# Recognition of a strand edge and a polar helix face on an acyl-CoA thioesterase

An exposed β-strand edge offers backbone hydrogen bonds, whereas a helix face presents side chains of differing size and charge. This site on an acyl-CoA thioesterase from a Rhodospirillaceae bacterium posed both problems together, and a 65-residue minibinder had to make contacts that repaid the cost of displacing water from each. All structures and binding effects described here were computed, and none was measured.

Target sequence: MSEDAEIDLTDPDSFEFWAVENIRIADTDMGGHINNTAIAGYVESGRVARLRTAMDQRGPGERWVIANVNIDFRAEAHPPGQVRIGTCLLKLGGKSVTLGAGIFKDDRCIATAHSVMVFLQGTDTAPIPDAVRQSLAAGPKV

Starting binder: SLEERARELIKRLPINIKFKGEGVSMSIKEYFEYMMKKAKENISSEEAERELEQMVEFLERLLSQ

The binder's first strand paired with target residues Val69 to Phe73, while its third helix crossed target Thr37, Ala40 and Glu44. Each mutant was made from, and compared with, the best design so far, called the incumbent. Swaps always name binder residues.

## 1. Gln65Asn

This mutant scored level with the incumbent and was not kept. The shorter terminal amide hydrogen-bonded to target Arg47 instead of Glu44, and binder Arg61 exchanged its salt bridge to Glu44 for a hydrogen bond to target Ser45. These polar partners appeared interchangeable.

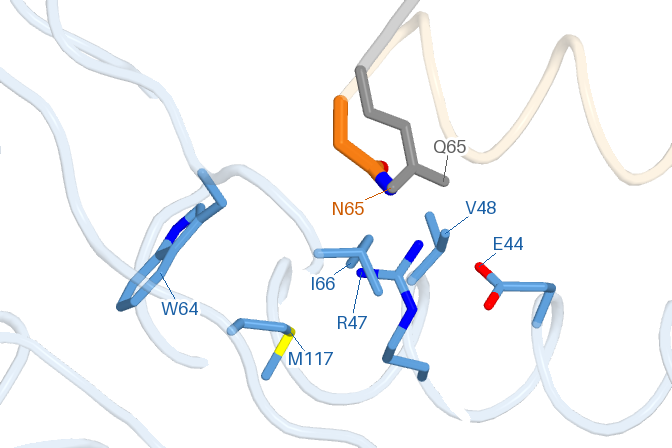
Gln65Asn near target Glu44 and Arg47, with the old side chain gray, the new one orange and target residues blue. Dashes in these pictures mark polar contacts in a single prediction; the text follows the consensus of the predictions, so the two can differ.

## 2. Lys18Arg

Arginine outperformed lysine in silico, and the mutant became the incumbent. Either residue in this strand position made the same backbone hydrogen bonds to target Val69 and Ile71, so the contacts did not explain the gain.

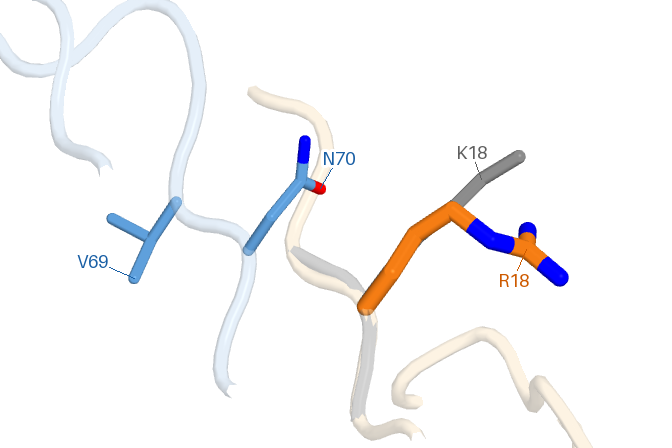
Lys18Arg beside target Val69 and Asn70.

## 3. Glu47Met/Glu51Asp

The modelled interface deteriorated, and both swaps were dropped. On the third helix, Met47 removed a like-charge approach to target Asp29 and rested against Met30. Asp51, however, lost the glutamate's hydrogen bonds to target Thr37 and only grazed Asn35. Its shorter reach probably outweighed any electrostatic relief.

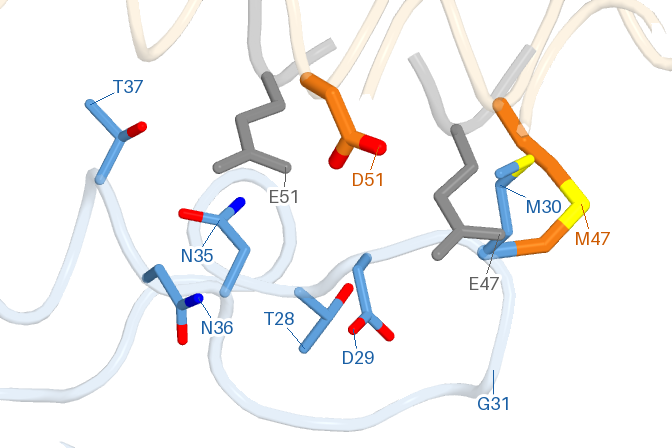
Glu47Met/Glu51Asp near target Asp29, Met30, Asn35 and Thr37.

## 4. Phe19Val

This swap was expected to reduce affinity sharply and was discarded. The ring had extended from the binder's strand to target Asn36, Ala40, Ile71 and Phe73, linking helix and strand. With valine, presumably too small to span that space, no reliable complex was predicted.

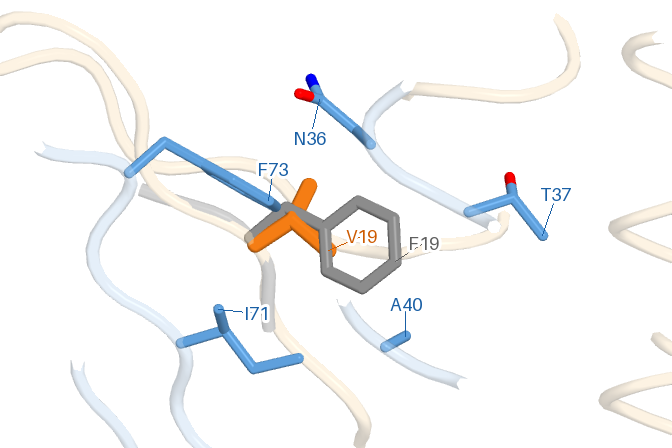
Phe19Val among target Asn36, Ala40, Ile71 and Phe73.

## 5. Glu46Val/Arg61Glu

The pair scored below the incumbent and was set aside. Position 46 merely brushed target Met30 before and after. Farther along the third helix, Glu61 replaced a salt bridge to target Glu44 with neighbouring negative charges, making repulsion the likelier cause.

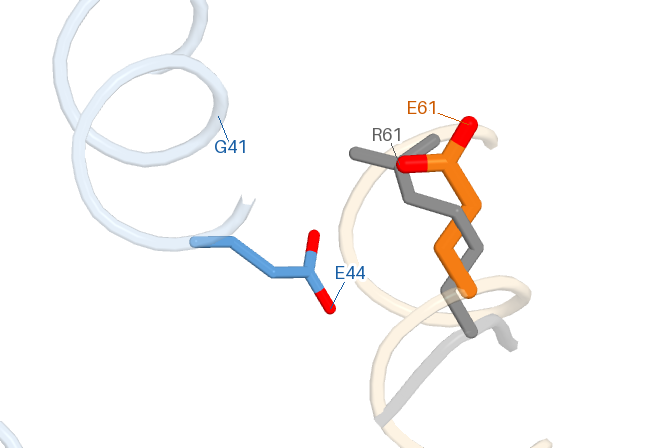
Arg61Glu near target Gly41 and Glu44.

## 6. Arg50Lys

Predicted affinity was essentially unchanged, so arginine stayed. Both cations reached from the third helix to the backbone of target Thr28, which apparently accepted either hydrogen-bond donor.

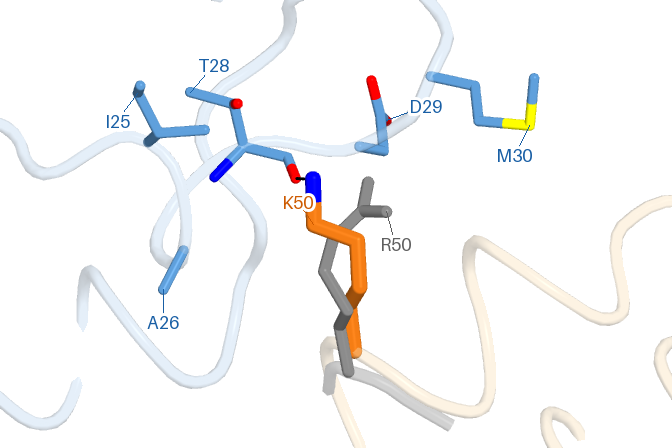
Arg50Lys beside the target loop around Thr28.

## 7. Gln54Leu

The modelled interface improved, and leucine was carried forward. Glutamine, midway along the third helix, had hydrogen-bonded to target Ala26 and Asp27. Leucine instead nestled against Asp27, Asn35, Thr37 and Ala38, while binder Glu51 gained a hydrogen bond to target Asn35 and binder Glu57 a salt bridge to target Arg24. Despite its polar rim, this patch seemed to reward nonpolar filling.

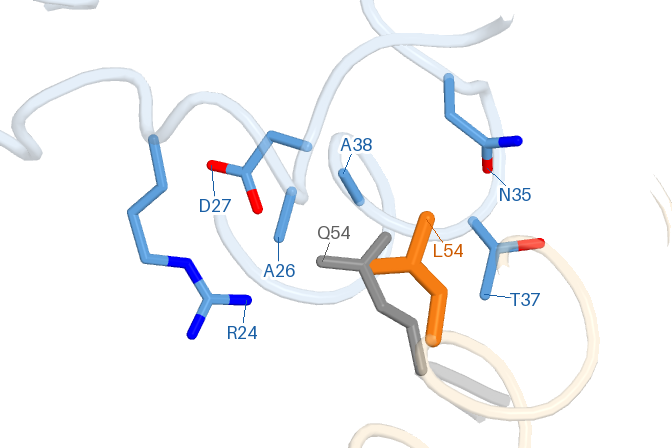
Gln54Leu among target Ala26, Asp27, Asn35, Thr37 and Ala38.

## 8. Ile15Ala

Alanine underperformed severely in silico and was rejected. Isoleucine, in the loop before the binder's strand, had covered target Ile66 and Ala67, and the mutant could not be placed with confidence. The lost bulk may have supported either that contact or the loop itself.

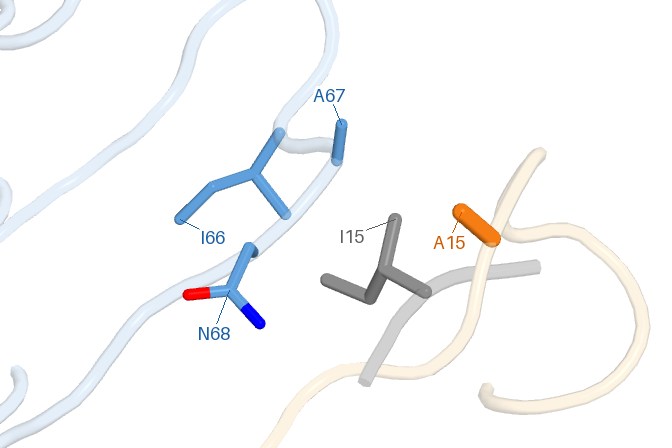
Ile15Ala beside target Ile66 and Ala67.

## 9. Lys20Arg/Ile43Glu

Scoring above the incumbent, this mutant replaced it. Arg20 preserved the strand's backbone bonds to target Ile71 and Phe73, and added contact with Asn70 and a salt bridge to Asp72. Loop position 43 made no lasting target contact in either form. The guanidinium was the more plausible contributor, though it was not tested alone.

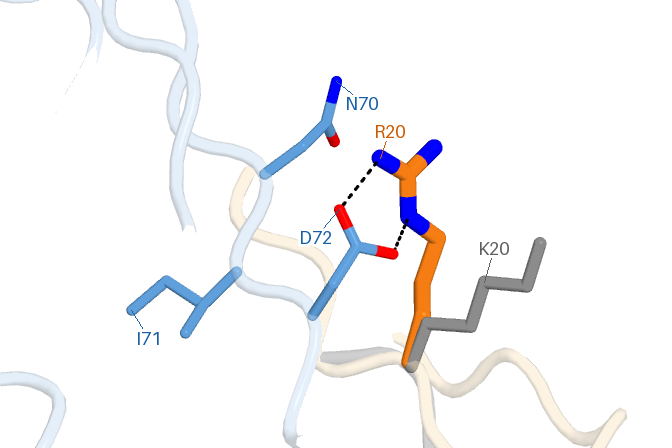
Lys20Arg beside target Asn70, Ile71 and Asp72.

## 10. Phe19Leu/Arg50Lys/Leu54Val

These swaps were expected to reduce affinity greatly, and none was retained. Leu19 still touched target Ile71 and Phe73 but no longer reached Thr37 or Ala40. Val54 gave up target Asp27 and Asn35 and met Ala26. Lys50 kept its bond to target Thr28 and had been neutral alone, so suspicion fell on the smaller hydrophobic residues.

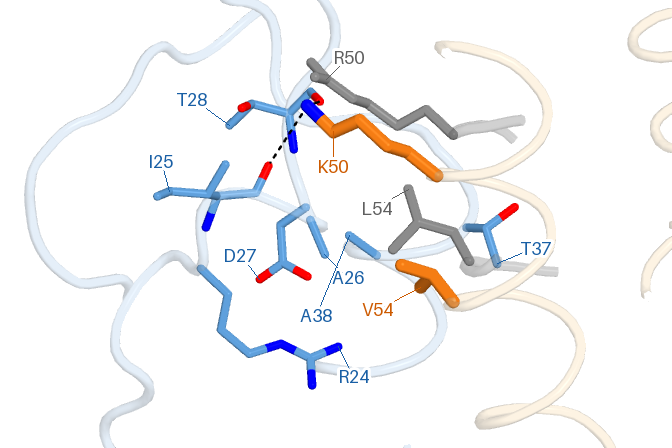
Leu54Val and Arg50Lys near target Ala26, Asp27, Thr28 and Thr37.

## 11. Phe19Arg/Glu57Ile

The mutant scored far below the incumbent and was abandoned. It yielded no dependable binding geometry. Arg19 would have brought charge into the ring's largely nonpolar seat, and Ile57 could not keep the salt bridge to target Arg24. Either might have been responsible.

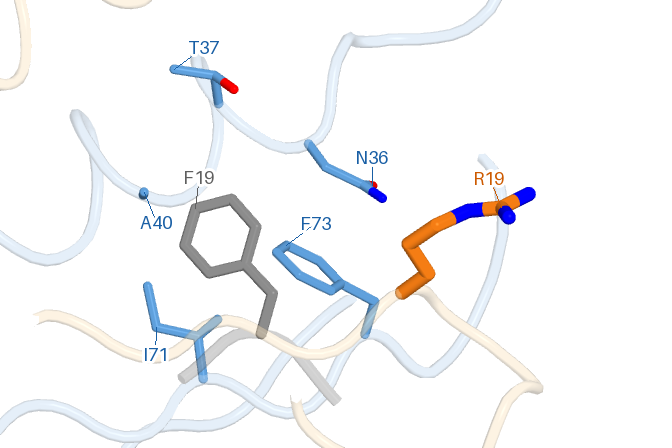
Phe19Arg, laid onto the earlier design's pose, among target Ala40, Ile71 and Phe73.

## 12. Arg20Trp/Gln65Leu

Here the modelled interface deteriorated markedly, leaving the incumbent in place. Trp20 kept its backbone bonds but forfeited the salt bridge to target Asp72. Leu65 gained contact with target Trp64 and Val65, while binder Asn16 lost its pairing with target Val69. Lost charge complementarity and a loosened strand were both possible causes.

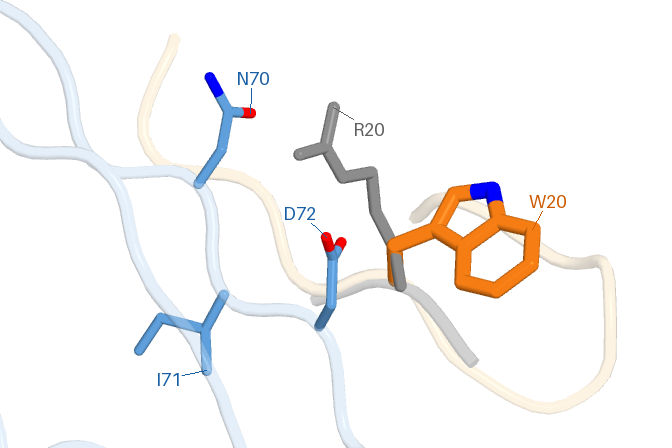
Arg20Trp beside target Asn70 and Asp72.

## 13. Ile15Leu/Ile17Tyr/Arg61Ser

This combination was expected to enhance affinity and became the incumbent. On the strand, Ile17 had touched only target Val69. Tyrosine also lay against Ile66 and Ile71 and hydrogen-bonded to Glu44, a good match for a ring with a polar tip. Ser61 made no persistent target contact, but Arg61 had by then been only marginally engaged. Leu15 left target Ile66 and Ala67, suggesting that bulk there served the binder's own loop, or that tyrosine compensated.

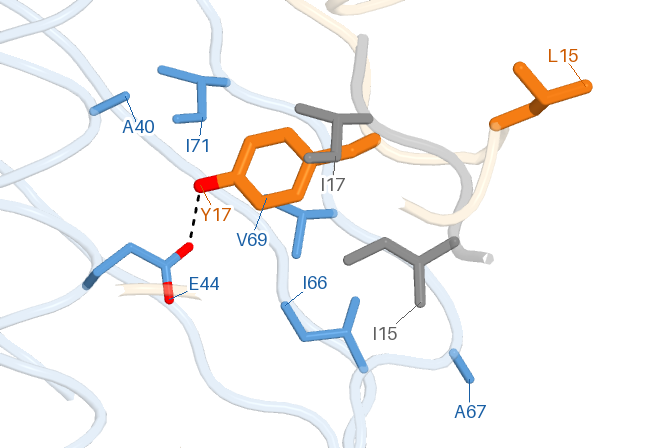
Ile17Tyr and Ile15Leu near target Glu44, Ile66, Val69 and Ile71.

## 14. Arg20Val/Glu51Gln/Phe58His

The mutant underperformed heavily in silico and was not adopted. No credible placement emerged. The swaps removed the cation facing target Asp72, neutralized the partner of Asn35 and Thr37, and put a smaller, polar ring over Ala40 and Gly41. Their effects could not be separated.

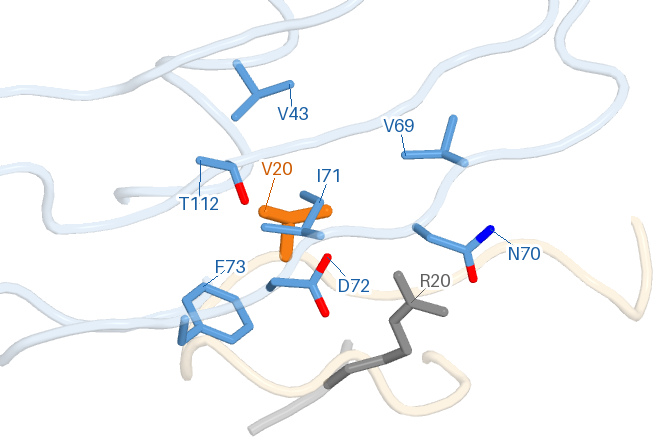
Arg20Val, laid onto the earlier design's pose, near target Asn70 and Asp72.

## 15. Tyr17Val

Valine scored below tyrosine, which was retained. It touched only target Val69, losing the hydrogen bond to Glu44 and the cover over Ile66 and Ile71. This single swap supported a real role for tyrosine in mutant 13, without distinguishing ring from hydroxyl.

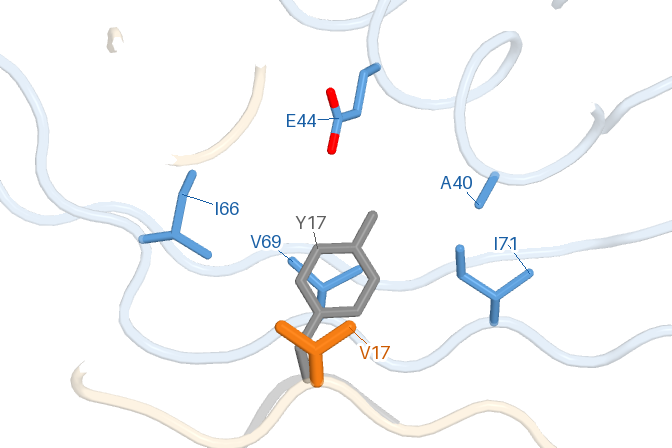
Tyr17Val near target Glu44, Ile66, Val69 and Ile71.

## 16. Phe58Leu

The swap was expected to reduce affinity and was declined. From the third helix, phenylalanine had lain across target Thr37, Ala40 and Gly41, whereas leucine touched Ala40 and Glu44. A flat ring probably fitted better over the shallow surface left by alanine and glycine.

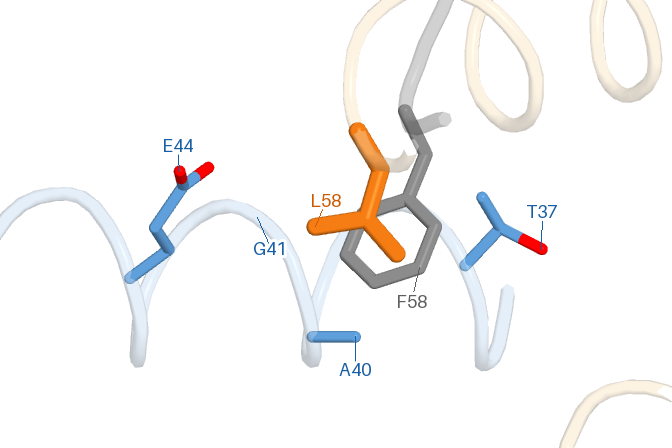
Phe58Leu over target Thr37, Ala40, Gly41 and Glu44.

## 17. Met35Glu/Gln65Asn

This pair fell far below the incumbent's score and was discarded. Its bound position was too uncertain to interpret. Gln65 had touched target Val48, while Met35, in the second helix, had no regular target contact. Since Asn65 had been tolerated earlier, the new charge may have disturbed the binder's own fold.

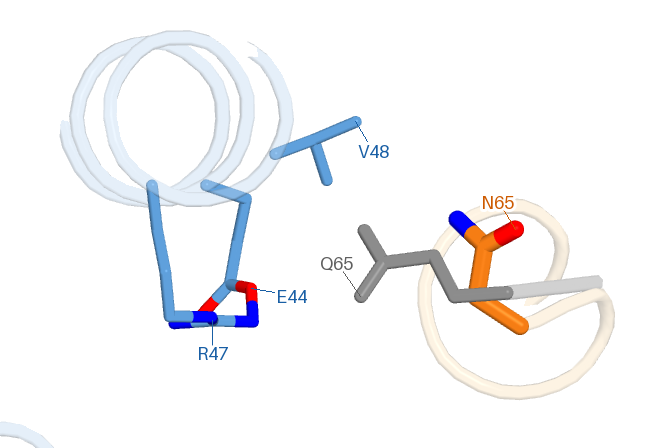
Gln65Asn, laid onto the earlier design's pose, near target Glu44, Arg47 and Val48.

## 18. Glu22Pro/Gln65Asn

The modelled interface deteriorated steeply, and the incumbent stood. Asn65 maintained contact with target Val48, and Pro22, in the loop after the strand, only skimmed target Phe73. Yet binder Tyr17 lost its hold on target Glu44. Proline may have strained the strand, although neither swap was isolated in this background.

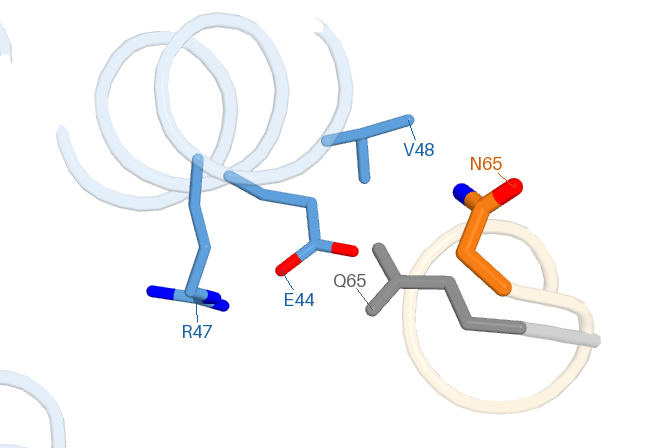
Gln65Asn near target Glu44, Arg47 and Val48.

## What the site favors

The best design was mutant 13, which scored far above the start and had a confidently predicted interface. It carried Ile15Leu, Ile17Tyr, Lys18Arg, Lys20Arg, Ile43Glu, Gln54Leu and Arg61Ser.

Final binder: SLEERARELIKRLPLNYRFRGEGVSMSIKEYFEYMMKKAKENESSEEAERELELMVEFLESLLSQ

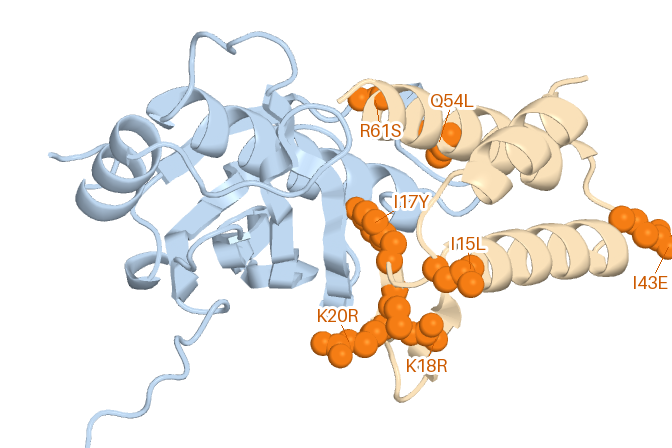
The final complex, with the target pale blue, the binder pale orange and side chains that differ from the start as orange spheres.

The predictions favored a binder strand, positions 16 to 20, paired with target Val69 to Phe73 and carrying large side chains. Tyr17 reached target Glu44, Phe19 joined Ala40 to Ile71 and Phe73, and Arg20 answered Asp72. Arginine was also preferred at 18, for no evident reason.

On the third helix, they favored leucine at 54 against target Asn35 and Thr37, and phenylalanine at 58 over Ala40 and Gly41. Around these, the best design kept a cationic donor at 50 for target Thr28, a full-length glutamate at 51 for Asn35 and Thr37, and another at 57 for Arg24.

The clearest modelled penalties came from shrinking binder residues 15, 17, 19 or 58. Combined swaps argued, less firmly, against an acid facing target Glu44, a shorter side chain at 51, loss of the cation at 20, charge at 35 and proline at 22.